Client: The target is the bacterial ribosomal silencing factor RsfS: MNFRNLAKECAGLALTKKAKEILILDIRKLTSITDYFVICNGRSNIHVETIAESIVSKLKGKGIRPLHIEGEKQAQWLLIDYVGVIVHVFYEPTRKFYGLEKLWVEGKKVKFQEGKRKKPKRSSKL

My starting design is a 94-residue minibinder: NNFFKRFEEIKSGLVQFGVGLRGLSRDPKIRAAISKAIKAAKNLTPSSSDADFDAIEKAFDKAIDESKEYADSFKKEFKSIADDIVKELKKLKQ

This is the structural model for those sequences.
């Protein structure tokens, strides 16, 4: 399985559900947890659930199932583990509250090119 | 009242942070340690002792430090976040 392409597919699915601040990070040189993070925001807990459900449902149709999912009930920090890709769907205030930005900065950004859109670069340094 | 509501909001933040942290681990020992810290955090009240708050802070710190999965920079940030949240809860003690 090509985990870079899986990460791009997850980011594309998040975009189709209007997730904000979508980021793909190559963390292979940083840690052994996984190869890539996909990070995005939902504007509400329901939006977070919708983004996550879209990713899980679409990939399930391709025979790709997560190893585990955490945070589904509260939808504040929803994490989907696809082994070589970990998807983080945050409720936006929760992402800011934890201030995990420093960790994301250390990862190598992967260009997200679905549909030749402008990079979703309005990341806030909050 | 607003005091108890604020305590419960911050406690929920600590619990959700623990859940996210557990999601980042595949080591059963580390996941179990984090789950134990989450369960203890759920039992906190404004009447809990300083020792109870300190024990939860130490439980998160120990689980994070024992992980071979987290890079050192991740460990520092994760511990800082957990410690800051526990500190905010302690400000709301009775």
């Amino acid at each position: 399985m090509n985990f870079r392409n899986l990460a791009k597919e997850c980011a594309g699915l998040a975009l189709t559900k209007k997730a904000k601040e979508i980021l793909i990070l190559d963390i292979r040189k940083l840690t052994s947890i996984t190869d890539y993070f996909v990070i995005c925001n939902g504007r509400s807990n329901i939006h977070v659930e919708t983004i996550a459900e879209s990713i899980v449902s679409k990939l399930k149709g391709k025979g790709i199932r997560p190893l585990h999912i955490e945070g589904e009930k509260q939808a504040q920090w929803l994490l989907i583990d696809y082994v070589g890709v970990i998807v983080h769907v945050f409720y936006e205030p929760t992402r800011k509250f934890y201030g995990l930005e420093k960790l994301w900065v250390e990862g190598k950004k992967v260009k997200f090119q679905e549909g030749k859109r402008k990079k979703p670069k309005r990341s806030s340094k909050l | 009242n607003n005091f108890f509501k604020r305590f419960e909001e911050i406690k929920s933040g600590l619990v959700q942070f623990g859940v996210g942290l557990r999601g980042l681990s595949r080591d059963p020992k580390i996941r179990a340690a984090i789950s134990k810290a989450i369960k203890a955090a759920k039992n906190l009240t404004p009447s809990s002792s300083d020792a109870d708050f300190d024990a939860i802070e130490k439980a998160f710190d120990k689980a994070i430090d024992e992980s071979k999965e987290y890079a050192d920079s991740f460990k520092k940030e994760f511990k800082s976040i957990a410690d800051d949240i526990v500190k905010e809860l302690k400000k709301l003690k009775q």

How does it sit?

Consultant: Every structure and effect here is computed, with each effect judged from a predicted interface rather than measured. Binder helices 1 and 4 cover a hydrophobic patch that includes target W77, L79, Y98 and L103. Nearby, binder R22 and R31 form salt bridges with target E70, and binder R26 with target D81.

Client: What happens with L24I/A71E?

Consultant: Binder L24 packs against target F37, W77, L79, I86 and H88, while A71 only grazes target L30 and T31. The mutant ranks lower than the start. E71 gains packing there, but I24 trades target F37, W77 and H88 for I33. Branching nearer the backbone may suit this pocket poorly.

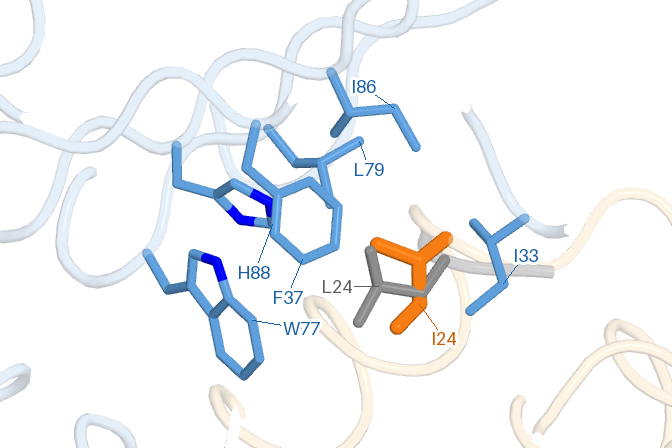
Binder L24I near target F37, W77 and L79, with the old side chain gray, the new one orange and target residues blue. Dashes in these pictures mark polar contacts in a single prediction; some don't hold up in repeat predictions, and the text doesn't count them.

Client: And Q16S/S73F?

Consultant: Binder Q16 rests on target Q74 and Q76, and S73 hydrogen-bonds to target E106. This pair is expected to enhance affinity and becomes the current lead. F73 lies against target K102, L103 and E106. S16 keeps only target Q76, which gains a hydrogen bond from binder S12. Added burial and that bond could both contribute.

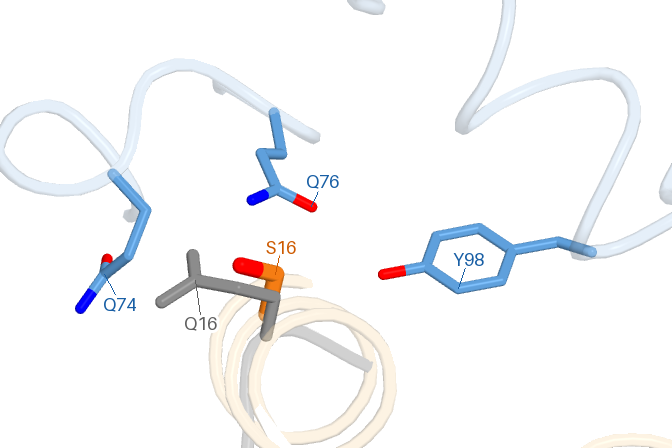
Binder Q16S beside target Q74 and Q76.

Client: What does R26M/I85M do to that lead?

Consultant: Binder R26 bridges to target D81, hydrogen-bonds to the backbone of I33 and V83, and touches L67. Binder I85 sits on target F97 and Y98. The mutant ranks far lower. M85 keeps both partners, but M26 retains only target L67, so the lost polar network is the likelier cause.

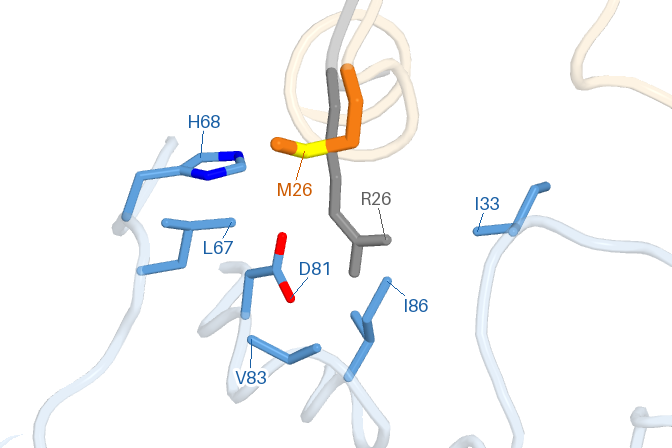
Binder R26M among target I33, L67, D81 and V83.

Client: How about G23A/E69F?

Consultant: Both make backbone hydrogen bonds, binder G23 to target H68 and E69 to target T31. The swaps are expected to reduce affinity sharply. F69 keeps its bond, whereas A23 loses its own and meets target E70 and L79. Even a methyl group may hold the helix too far away.

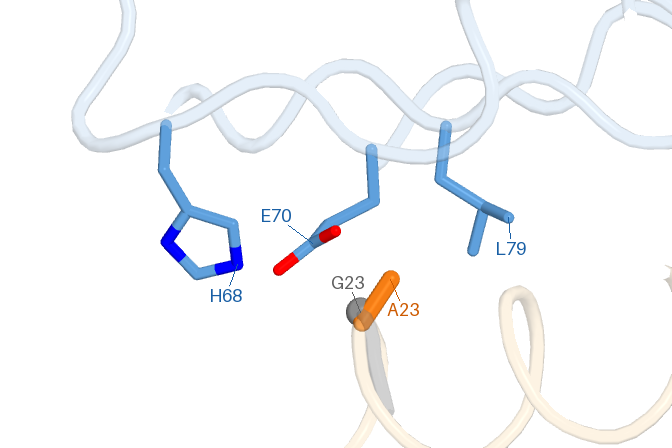
Binder G23A near target H68, E70 and L79.

Client: Where does G13I/F74M land?

Consultant: Binder G13 offers just a backbone hydrogen bond to target Y98, and F74 contacts target L30, T31, I33, F37 and L103. The mutant ranks higher and takes over as the current lead. I13 keeps the bond and adds packing on target F97 and Y98, plausibly filling empty space. M74 keeps only target T31, I33 and L103, and its own contribution is unclear.

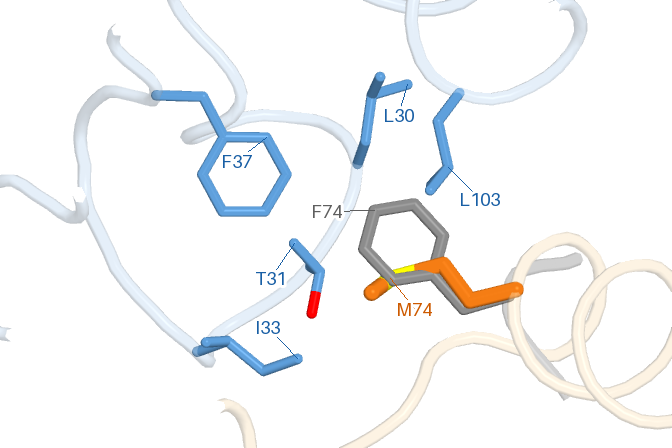
Binder F74M among target L30, T31, I33, F37 and L103.

Client: What about S16F/M74L?

Consultant: Binder S16 touches target Q76, and M74 has the three partners just named. Together the swaps are expected to reduce affinity greatly. F16 reaches target Q74, but binder S12 loses its bond to target Q76, and L74 lets go of target I33. Either loss could matter.

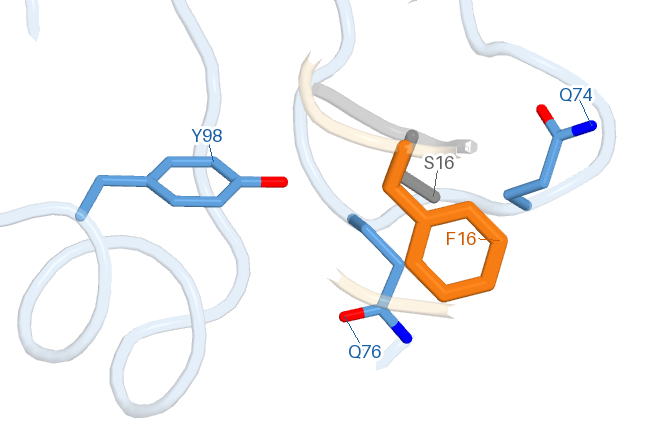
Binder S16F beside target Q74 and Q76.

Client: How does R22L/I81M compare?

Consultant: Binder R22 packs and pairs with target E70, while I81 lies on target Y98 and L100. The mutant ranks below the current lead. M81 keeps both contacts and L22 still touches target E70, but leucine cannot form the salt bridge, which probably explains the drop.

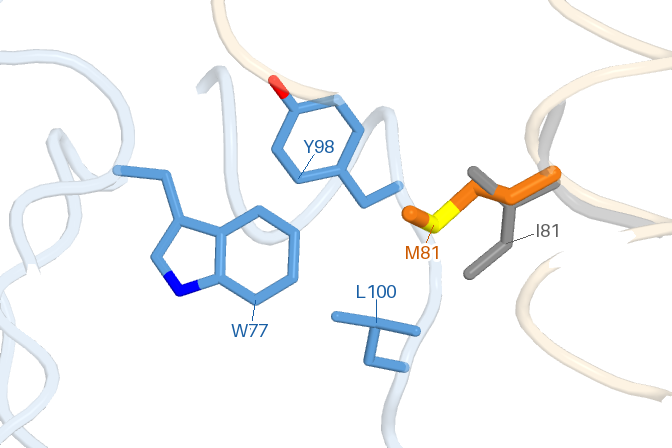
Binder I81M near target Y98 and L100.

Client: And if I make F17R/I85V?

Consultant: Binder F17 packs against target W77 and Y98, with a backbone hydrogen bond to the latter. I85 covers target F97 and Y98. This ranks much lower. R17 bonds to the backbone of target F97 but leaves W77, and the shorter V85 has no stable contact. Binder I13 also loses its hydrogen bond. The aromatic patch seems to need fuller hydrophobic cover.

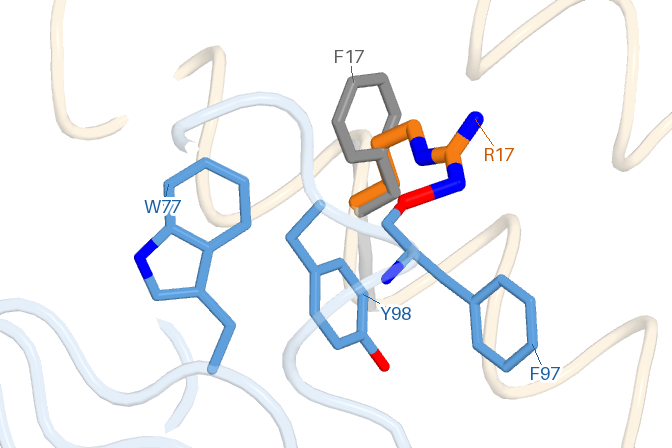
Binder F17R near target W77, F97 and Y98.

Client: What comes of S16F/R26K?

Consultant: Binder S16 meets target Q76, and R26 ties together target D81 and the backbone of I33 and V83. The mutant is expected to reduce affinity substantially. K26 preserves those links, while F16 again reaches target Q74 as binder S12's bond disappears. That points toward F16, though lysine is not tested alone.

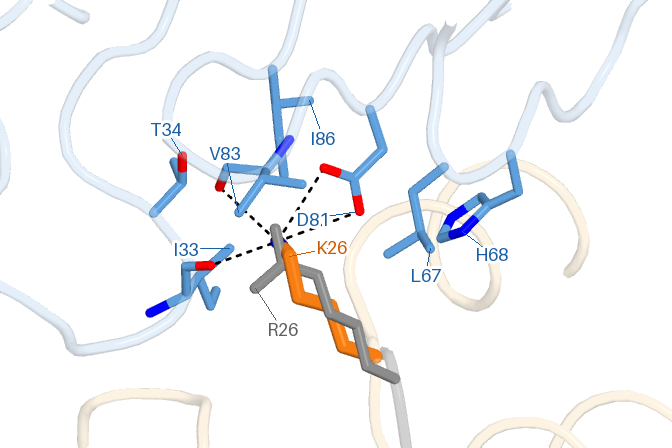
Binder R26K among target I33, D81 and V83.

Client: What is predicted for R31K/F78L?

Consultant: Binder R31 forms a salt bridge with target E70, and F78 packs on target L100 and L103. The pair ranks lower. K31 merely brushes target H68 and E70, and L78 keeps only target L103. Both replacements may lack the reach despite their similar chemistry.

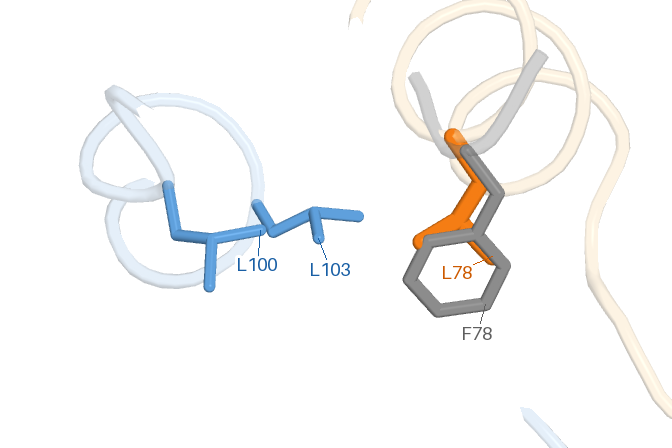
Binder F78L beside target L100 and L103.

Client: How does I13G/F73S fare?

Consultant: Binder I13 covers target F97 and Y98, and F73 now contacts target L30, L103 and E106. Restoring the starting residues is expected to reduce affinity. G13 keeps just its backbone bond, and S73 hardly reaches target L103. Hydrophobic bulk appears useful at one or both positions.

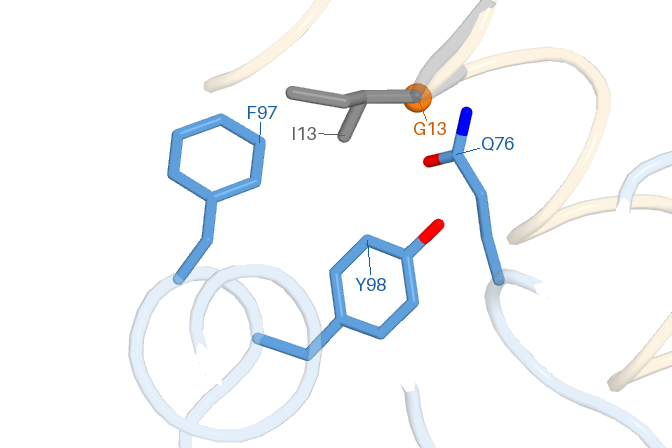
Binder I13G near target F97 and Y98.

Client: And I13M/Y70H?

Consultant: Binder I13 has that packing and its backbone bond, while Y70 leans on target I33. The mutant ranks about level, so the current lead stays. M13 keeps target F97 and the bond but no longer packs on Y98. H70 holds target I33 and adds a hydrogen bond to T31. Both swaps may be tolerated, or they may offset each other.

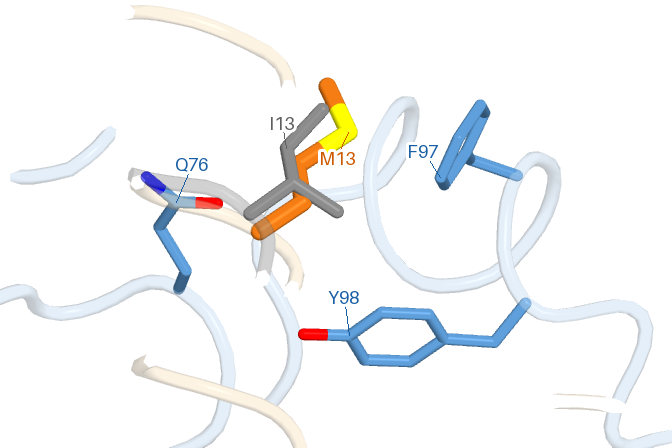
Binder I13M near target F97 and Y98.

Client: What about R26E/R31V?

Consultant: Binder R26 and R31 pair with target D81 and E70, respectively. The mutant ranks far lower, and the prediction cannot place the binder with confidence, so there are no new contacts to trust. Removing two positive charges and adding a negative one plausibly clashes with this acidic region.

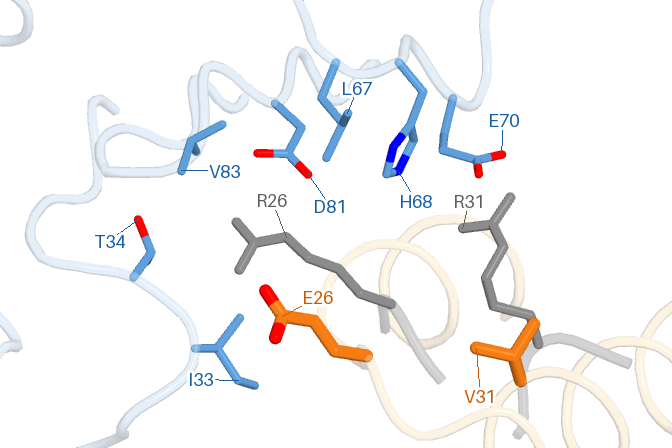
Binder R26E/R31V with target E70 and D81.

Client: How does F17E/L24Q turn out?

Consultant: Binder F17 and L24 share target W77. F17 also covers target Y98, and L24 touches target F37, L79 and I86. The swaps are expected to reduce affinity by a wide margin. E17 keeps only target Y98, and Q24 meets only target L79 and H88. Polar groups likely pay a penalty for shedding water on this greasy surface.

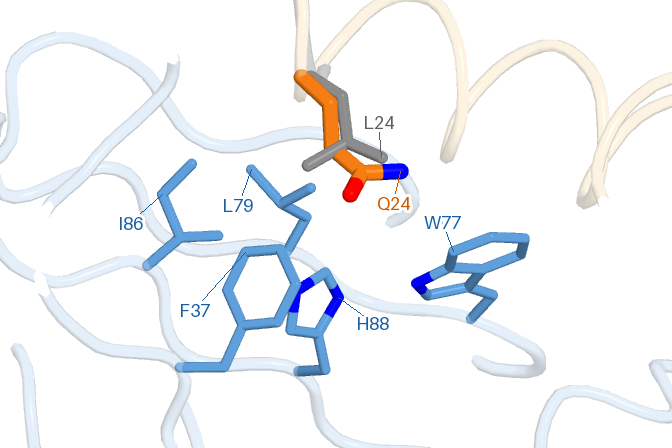
Binder L24Q among target F37, W77, L79, I86 and H88.

Client: What does R26D/A71G do?

Consultant: Binder R26 has its salt bridge and its bonds to the target backbone, while A71 skims target L30 and T31. This mutant ranks much lower. G71 has little contact to lose, but D26 gives up the network and puts a negative charge beside target D81. Lost bonds and repulsion are the probable causes.

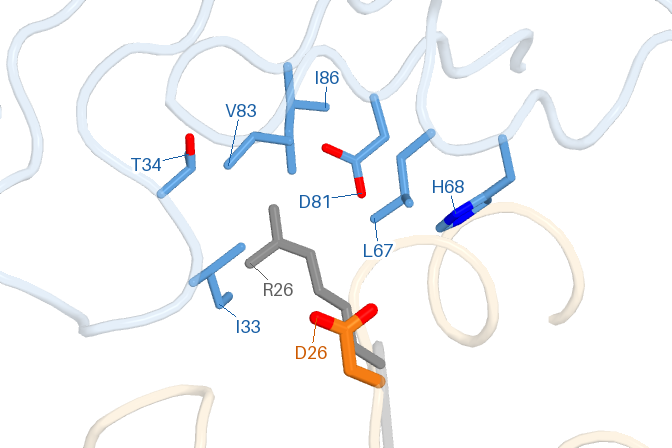
Binder R26D near target I33, D81 and V83.

Client: And S16W/F73S?

Consultant: Binder S16 touches target Q76, and F73 spans target L30, L103 and E106. The pair is expected to reduce affinity steeply. S73 exchanges its packing for a hydrogen bond to target E106. W16 contacts target Q74 and Q76, but binder S12's bond goes, as it does with F16. A large ring at 16 may crowd this polar edge.

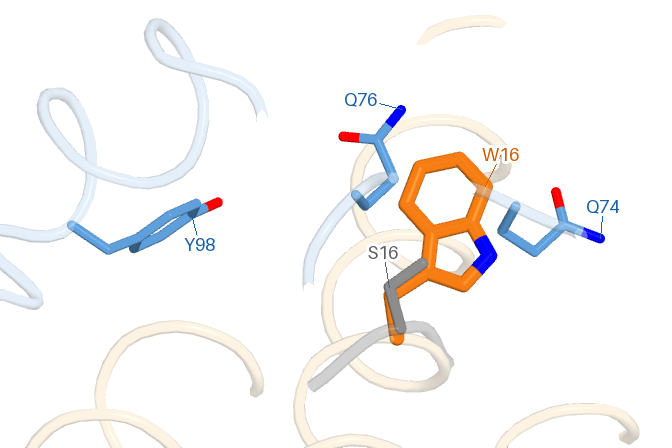
Binder S16W beside target Q74 and Q76.

Client: Where does F17Y/I81A rank?

Consultant: Binder F17 lies on target W77 and Y98, and I81 on target Y98 and L100. Predicted affinity is essentially unchanged, and the current lead stays. Y17 preserves the ring contacts and backbone bond, while A81 scarcely reaches its partners. That suggests the ring at 17 matters more than bulk at 81.

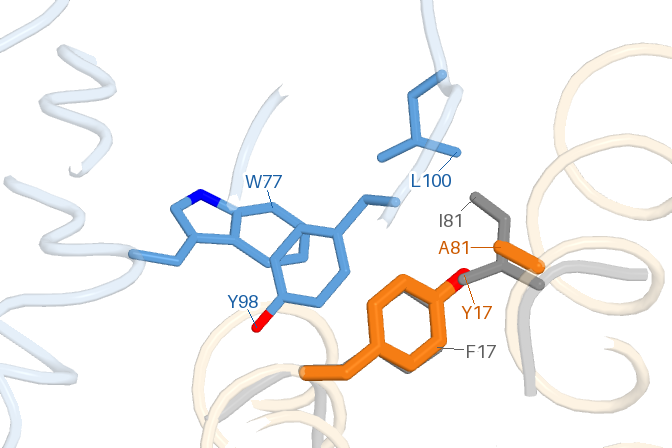
Binder F17Y/I81A near target W77, Y98 and L100.

Client: What happens with G23N/E69N?

Consultant: Binder G23 makes its backbone bond to target H68, and E69 now only grazes target T31, S32 and I33. The mutant ranks far lower. N69 remains peripheral, while N23, like alanine, contacts target E70 and L79 and loses the bond. There is probably no room for a side chain at 23.

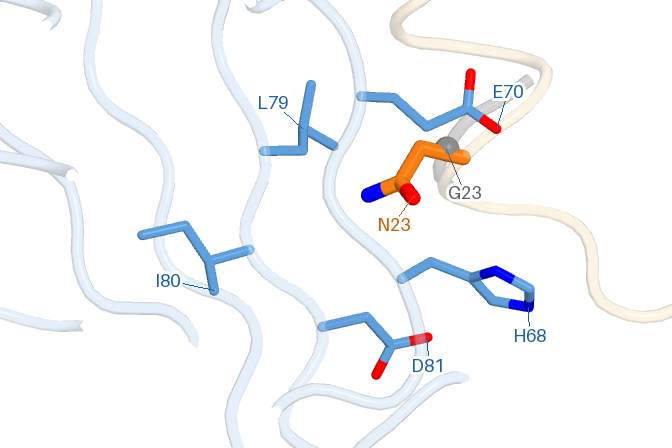
Binder G23N near target H68, E70 and L79.

Client: Which design comes out best overall?

Consultant: The one carrying G13I/Q16S/S73F/F74M. It ranks far higher than the start, with a confidently predicted interface: NNFFKRFEEIKSILVSFGVGLRGLSRDPKIRAAISKAIKAAKNLTPSSSDADFDAIEKAFDKAIDESKEYADFMKKEFKSIADDIVKELKKLKQ

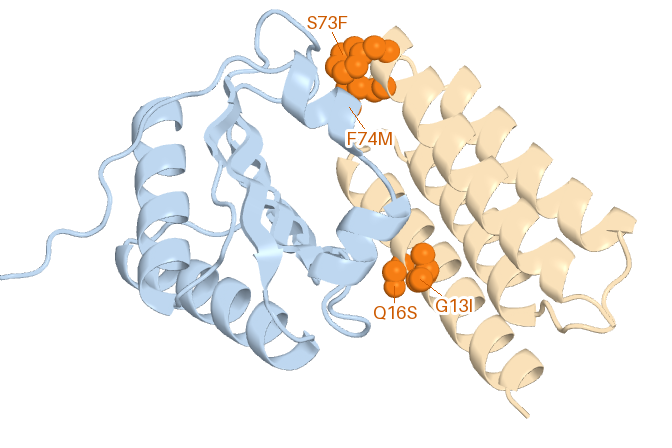
The final complex, with the target pale blue, the binder pale orange and side chains that differ from the start as orange spheres.

Client: So what does this target want from a binder?

Consultant: Since the swaps come in pairs, single-position preferences are inferences. The predictions favor hydrophobic cover over target W77, F97 and Y98, using isoleucine or methionine at binder 13, an aromatic ring at 17 and isoleucine at 85. They favor binder L24 in the pocket around target L79, and F73, M74 and F78 around target L103. Binder 70 and 81 look more forgiving.

On the polar side, they favor arginines at binder 22 and 31 for target E70, and at 26 for target D81 and the nearby backbone. Glycine at binder 23 and serine at 16 go with intact hydrogen bonds to target H68 and Q76. They disfavor side chains at binder 23, large rings at 16, charged or strongly polar replacements at 17 and 24, and neutral or acidic residues at 26.